User: Which surface of the target, a glutaredoxin from a Deltaproteobacteria bacterium, does this antibody Fv cover?

Target: MARVTMYTTTVCPFCMQAKRLLRERGISYEEINVETDASLRDEMISRAAGRRTVPQIFIDDAHVGGYVELRALADRGGLAHLP

Starting Fv: VH: EVQLVQSGAEVKKPGASVKVSCKASGYTSTSKLTYWVRQAPGQGLEWIGEIIPSEGYINFNEKFKSRATLTVDTSTSTAYLELSSLRSEDTAVYYCARNSFFQYWGQGTLVTVSS VL: DIQMTQSPSSLSASVGDRVTITCKASQNIIKYLAWFQQKPGKAPKGLIYSASTLRSGVPSRFSGSGSGTDFTLTISSLQPEDFATYYCQQFLRAPLTFGQGTKVEIK

This is the structural model for those sequences.
Amino acid sequence: MARVTMYTTTVCPFCMQAKRLLRERGISYEEINVETDASLRDEMISRAAGRRTVPQIFIDDAHVGGYVELRALADRGGLAHLP
Amino acid sequence: EVQLVQSGAEVKKPGASVKVSCKASGYTSTSKLTYWVRQAPGQGLEWIGEIIPSEGYINFNEKFKSRATLTVDTSTSTAYLELSSLRSEDTAVYYCARNSFFQYWGQGTLVTVSS
Amino acid sequence: DIQMTQSPSSLSASVGDRVTITCKASQNIIKYLAWFQQKPGKAPKGLIYSASTLRSGVPSRFSGSGSGTDFTLTISSLQPEDFATYYCQQFLRAPLTFGQGTKVEIK
């Protein structure tokens, strides 16, 4: 089971950047595309404390945020230990 | 090895602004996060905010959001914190820190706000 | 916002004692916690990152443990140079927040 979960849409530049950031570090992730599924979008919004934008990223069910927040976490060294 | 060298101590009057610099030596990447912390005399550490200039990312402790500005000059590898509308409770040592694992800290800049 | 609560606020101990400092997060921060040491008049110095990873050059008497909300810094055999104030900090999500600090005094 992947420790990282990312909510996305199909055409999403920040989602692509987040995926590239994780791939460059060899970190696996589960992608949940919410583009055509209102229940998945509602799930994302609920877990992300009301945020409606993509991507929304979680590690072990803890909310990180979108791409820039993931990049900030990476710059702090927070991704060094993920499989 | 990276060293962060901050600008010298400042004495300011209430209502003025201060701009503290933090220059990285031995490290030229400006794409990485820089964050700022302050410590009032006898008090704990207080995070002010952080910046990743290449991403257009700036985030602040809400306490400072209306008065603080973070910038980076990539040509000089220098980060800046500007704090406006200074008050006596802004008297503190201001620190910058950069890079992963919280490895590099500036030496601190004492800002004293007095009439 | 994620609040960090340290205990104790201060302690006194003898050289050779085992010292334990705790830090509690108001929310699950997984292992995104760092410990810092600060001596009077100096910038903070990183000791431990990601809850348990010792930073290069830090003596092995320092260790960190915990995950989720409850974290511990341990000094297995206190030395005179360990007189300092210790801070935890969560770095999962901005605003980054520190504990209030624990002052360790050597008897």

Expert: It covers a largely helical face running from Y67 to G78, plus a neighbouring strand and loop. Numbering is sequential along each chain; binder residues carry VH or VL, and the rest are the target's. All structures and binding effects here are computed, and none is measured. The reference is the best design so far.

User: How do VH I52N and VL F91M affect recognition? VH I52 rests against R71 and A72, while VL F91 lies against R76 and makes a backbone hydrogen bond to it.

Expert: Predicted recognition looks essentially the same, so the reference stays. VH N52 hydrogen-bonds to D75, and VL M91 keeps only the backbone bond. New contacts elsewhere, including VH Y35 against R76, may offset the lost packing.

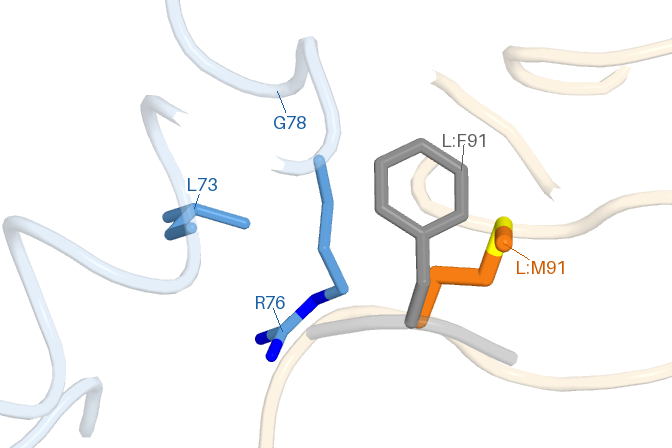
VL F91M near target L73, R76 and G78, with the old side chain gray, the new one orange and target residues blue. Dashes in these pictures mark polar contacts in a single prediction; some don't hold up in repeat predictions, and the text doesn't count them.

User: How would VH S31D with VL T53N change engagement? VH S31 has a backbone hydrogen bond to R71, and VL T53 has no stable contact.

Expert: The pair is predicted to strengthen engagement, and both are carried forward. VH D31 keeps the bond and adds a salt bridge to R71, while VH K32 pairs with D75. VL N53 makes no lasting contact, so charge pairing is the likelier explanation, though neither replacement is tested alone.

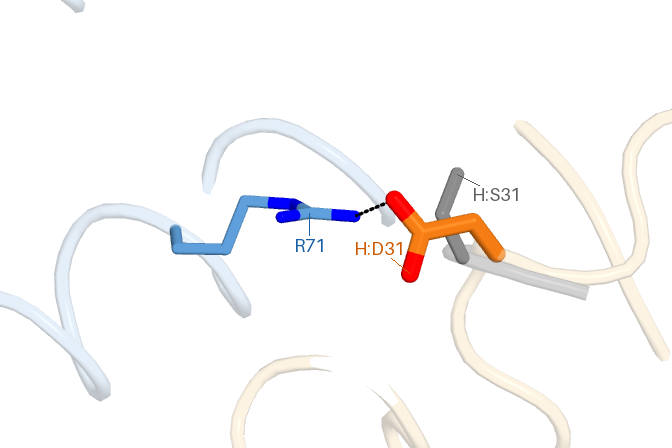
VH S31D beside target R71.

User: Following VH D31E and VL Y32N, how does binding compare? VH D31 pairs with R71; VL Y32 touches L73, G78 and H81 and hydrogen-bonds to the G78 backbone.

Expert: It is predicted to bind comparably, and the reference stands. VH E31 loses the salt bridge, and VL N32 only grazes the ring's former partners. VL I30 and VL K31 now reach H81, which may compensate.

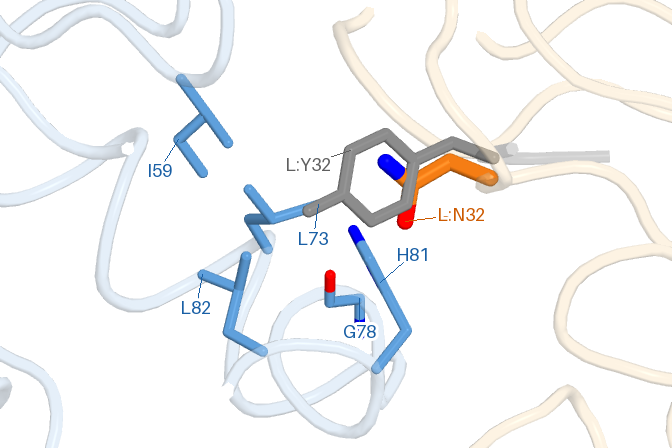
VL Y32N with target L73, G78 and H81.

User: Would VH I52K and VL L96F hurt binding? VH I52 sits against R71 and A72, and VL L96 against R76.

Expert: Yes, they are predicted to hurt badly, and both are dropped. VL F96 still meets R76. VH K52 trades its packing for a salt bridge to D75, but VH K32 loses its own, and VH E55 ends up near that like-charged aspartate. A long cation may disrupt this cluster of charges, although the bulkier VL ring could also contribute.

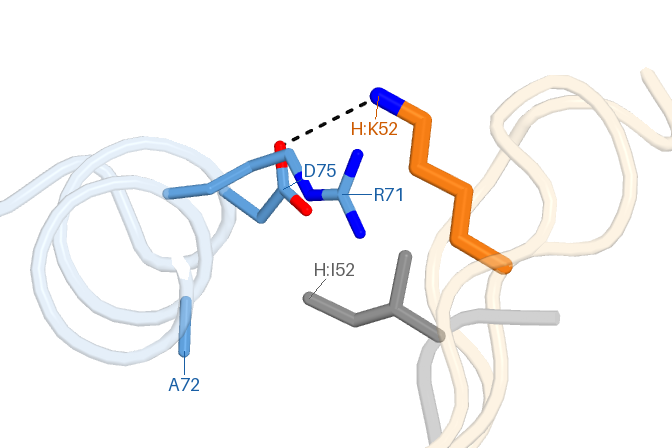
VH I52K with target R71, A72 and D75.

User: Rate VH E55Y with VH Y57V for affinity. VH E55 touches Y67 and R71, through a hydrogen bond and a salt bridge respectively; VH Y57 covers V68 and A72.

Expert: Strongly negative, by prediction, so neither is kept. Both new side chains simply lean on R71. Losing the acid that complements this arginine, along with the ring over the nonpolar helix surface, probably explains it.

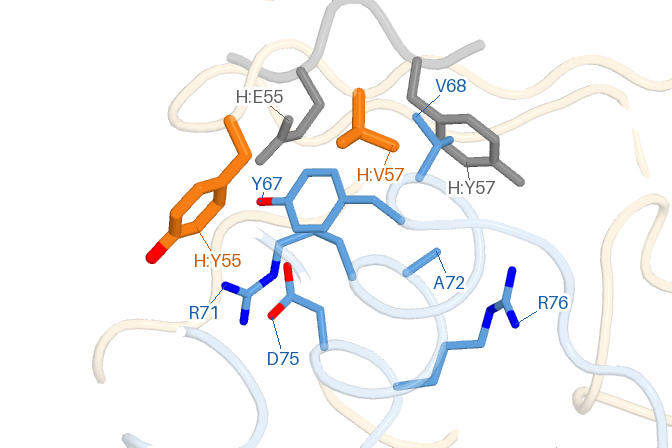
VH E55Y and VH Y57V with target Y67, V68, R71 and A72.

User: In the next round, what do VH N99G and VL R55H do to recognition? VH N99 just brushes D75, and VL R55 has no persistent contact.

Expert: Predicted recognition improves, and this becomes the reference. VH G99 still only brushes D75, and VL H55 stays out of steady contact, so the contacts do not explain the gain. Glycine might let the loop settle more easily.

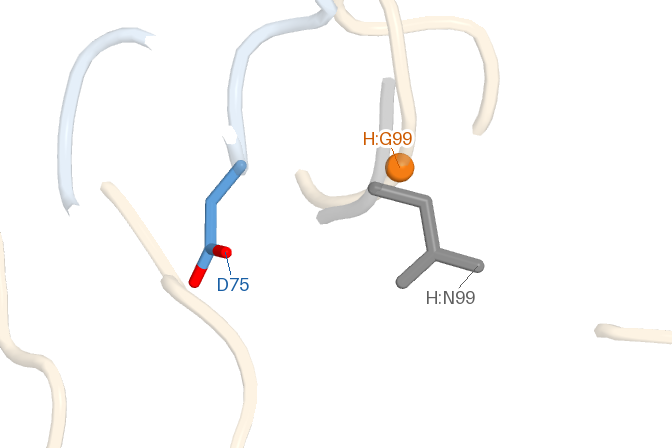
VH N99G near target D75.

User: How would VL N53S and VL F91Y change engagement? VL N53 has no settled partner, while VL F91 has its ring and backbone against R76.

Expert: Modelled engagement is about unchanged, and the reference holds. VL Y91 preserves both interactions, and VL S53 finds no partner. The added hydroxyl seems tolerated here without offering anything.

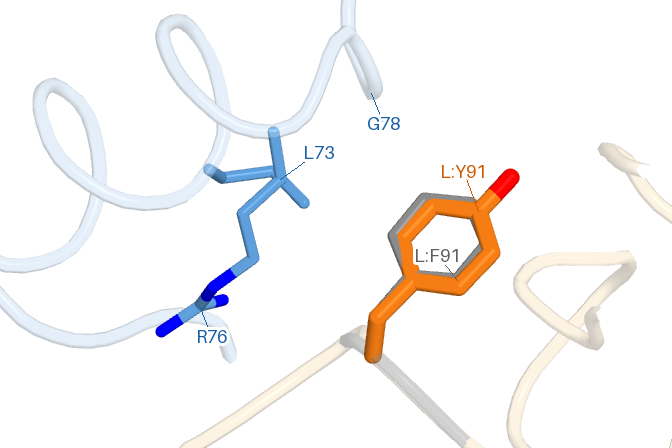
VL F91Y with target L73, R76 and G78.

User: Following VH Y57F and VH S100G, how does the binder compare? VH Y57 covers V68 and A72; VH S100 now lies at the fringe of D75, R76 and G77.

Expert: It is expected to bind worse, so both are set aside. VH F57 shifts from A72 toward F14 and Y67, still touching V68, and VH G100 remains peripheral. The displaced ring or a floppier loop could be responsible.

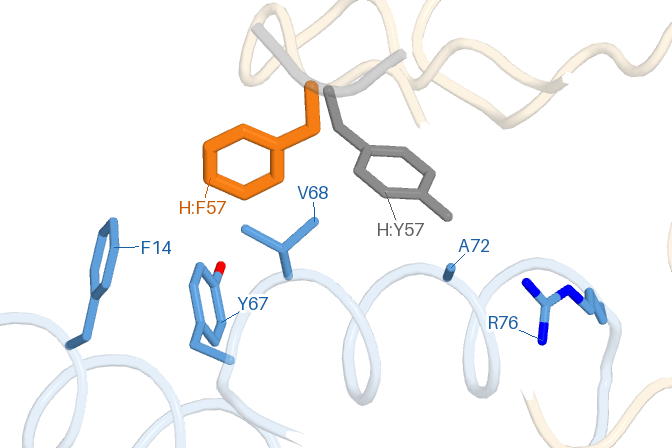
VH Y57F with target F14, Y67, V68 and A72.

User: Would VH E50V with VL L96F hurt binding? VH E50 forms a salt bridge with R76, and VL L96 lies against the same arginine.

Expert: Yes, the predicted harm is large, and the reference stays. No reliable bound arrangement emerges, so new contacts cannot be described. Removing the countercharge of R76 is a plausible cause, but VL L96F also appears in an earlier steep decline.

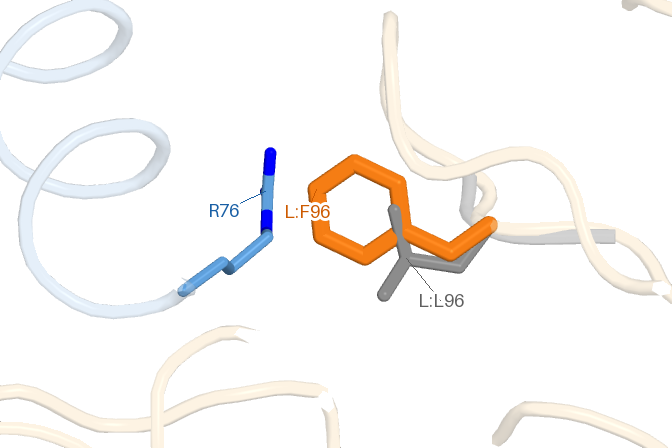
VL L96F near target R76, with the variant superimposed on the earlier design's pose.

User: Rate VH I52V with VH E55D. VH I52 contacts R71 and A72, and VH E55 bonds to Y67 and R71.

Expert: Negative for predicted affinity, so neither is adopted. VH V52 loses A72, and VH D55 keeps the R71 salt bridge but loses Y67. Each is a carbon shorter, suggesting that reach matters as well as chemistry.

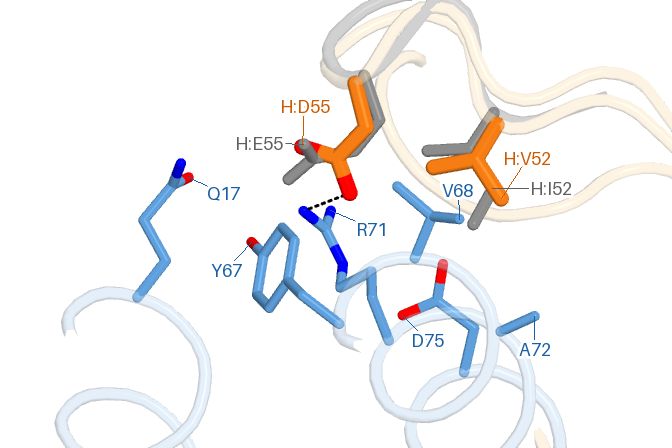
VH E55D and VH I52V with target Y67, R71 and A72.

User: What happens to recognition with VH I52F and VL I30K? VH I52 meets R71 and A72, while VL I30 nestles against I59, D60 and A62.

Expert: Predicted recognition suffers greatly, and both are discarded. VH F52 loses A72, and nearby VH D31 loses its backbone bond to R71. VL K30 hydrogen-bonds to the D60 backbone but leaves I59. The ring may be too bulky for its space, and lysine may suit the nonpolar patch poorly.

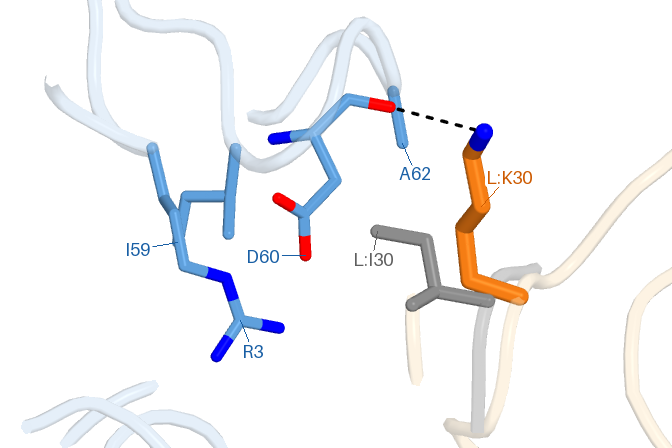
VL I30K with target I59, D60 and A62.

User: How would VL K31N and VL Y32F change engagement? VL K31 has no regular contact; VL Y32 touches L73 and G78 and hydrogen-bonds to the G78 backbone.

Expert: They are predicted to strengthen it, giving a new reference. VL N31 hydrogen-bonds to the H81 backbone, and VL F32 gives up its hydrogen bond but adds I59 and L82. VL I30 also reaches P83, VL Y49 meets H81, and VL F91 meets L73. Without the hydroxyl, the ring plausibly settles into more hydrophobic surroundings, though the credit belongs to the pair.

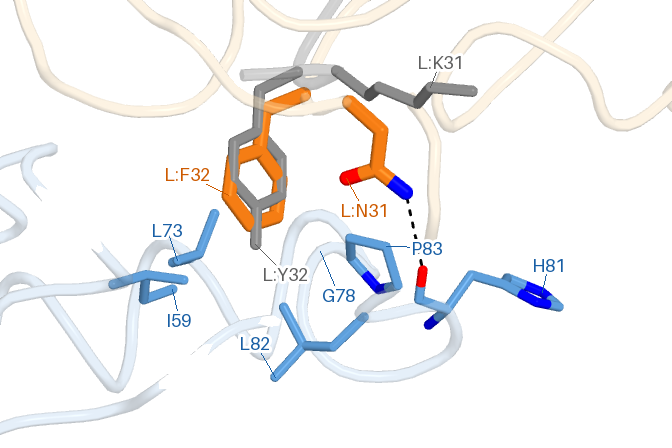
VL Y32F and VL K31N with target I59, L73, G78, H81 and L82.

User: Following VL N53T and VL F91Y, how does binding compare? VL N53 now skims H81, and VL F91 contacts L73 as well as R76.

Expert: The computed binding is worse, so the reference remains. VL T53 has no stable contact, VL Y91 keeps R76 but loses L73, and the binder's contacts with the H81 backbone, L82 and P83 disappear. Tyrosine seemed harmless earlier, so either the newly packed surroundings tolerate it less or the threonine matters.

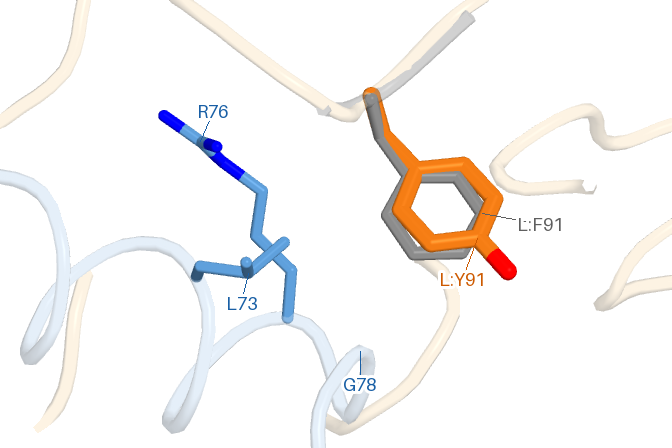
VL F91Y with target L73, R76 and G78.

User: Would VL Y49H and VL R93Y hurt binding? VL Y49, a framework residue, rests on H81, and VL R93 hydrogen-bonds to the H63 backbone.

Expert: Yes, a severe loss is predicted, and neither is retained. VL H49 still touches H81, but VL Y93 loses the H63 bond and only glances off R76, while VH F102 leaves R76. Arginine's long, flexible hydrogen-bond donor may be needed to hold this edge of the interface.

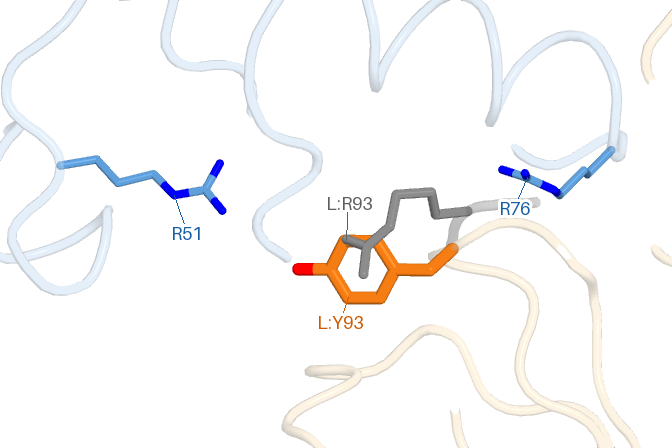
VL R93Y with target R51 and R76, the old binder superimposed on the new pose.

User: Rate VH E50P with VH F101E. VH E50 pairs with R76; VH F101 lies over G77 and shares a backbone-to-backbone hydrogen bond with R76.

Expert: Very negative, according to the prediction, so the reference stands. The model finds no trustworthy pose. The acid facing R76 is again removed, but proline could also distort the backbone, and glutamate is a poor substitute for a nonpolar ring.

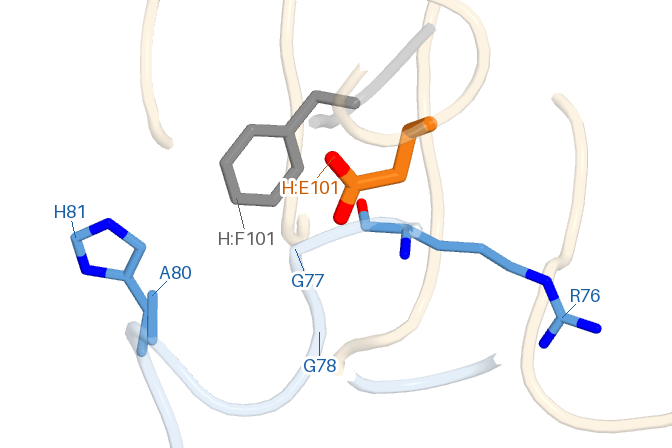
VH F101E near target R76 and G77, with the variant superimposed on the earlier design's pose.

User: How do VL I30K and VL F32Y affect recognition? VL I30 touches I59, A62 and P83, and VL F32 sits among I59, L73, G78 and L82.

Expert: Predicted recognition suffers, and both are dropped. VL K30 gains a salt bridge to D60 but approaches the positive R3 and loses A62 and P83. VL Y32 regains the G78 hydrogen bond while losing I59 and L82. The new polar contacts apparently fail to repay the lost hydrophobic packing.

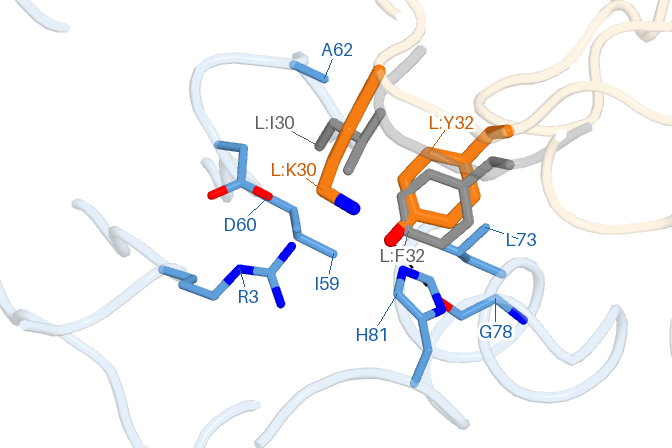
VL F32Y and VL I30K with target R3, I59, D60, L73 and G78.

User: Which design is best overall?

Expert: The one carrying VH S31D and VH N99G with VL K31N, VL Y32F, VL T53N and VL R55H. It is predicted to bind far better than the start, with a confidently modelled interface.

Final Fv: VH: EVQLVQSGAEVKKPGASVKVSCKASGYTSTDKLTYWVRQAPGQGLEWIGEIIPSEGYINFNEKFKSRATLTVDTSTSTAYLELSSLRSEDTAVYYCARGSFFQYWGQGTLVTVSS VL: DIQMTQSPSSLSASVGDRVTITCKASQNIINFLAWFQQKPGKAPKGLIYSASNLHSGVPSRFSGSGSGTDFTLTISSLQPEDFATYYCQQFLRAPLTFGQGTKVEIK

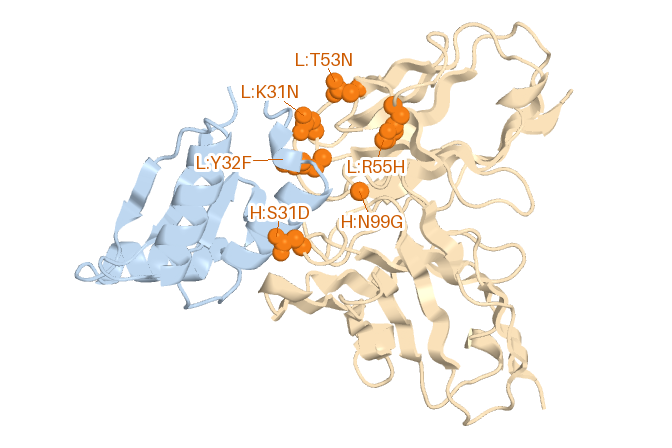
The final complex, with the target pale blue, the binder pale orange and side chains that differ from the start as orange spheres.

User: What does this target want from a binder?

Expert: The predictions favor acids facing its arginines. R76 pairs with VH E50 and is surrounded by VH F101, VH F102, VL F91 and VL L96. R71 pairs with VH E55, which is long enough to reach Y67 too. VH D31 is favored nearby, although only its backbone bond persists in the final model.

Along the helix, they favor medium-sized, nonpolar VH I52 and aromatic VH Y57 over A72. The patch of I59, L73, L82 and P83 suits hydrophobic VL I30 and VL F32, while VL N31 and VL R93 supply hydrogen bonds to the target's backbone.

They argue against removing or shortening the acids at VH 50 and VH 55, placing lysine or phenylalanine at VH 52, putting lysine at VL 30, enlarging VL L96 or swapping VL R93 for a ring. Because replacements come in pairs, each single-position preference remains an inference.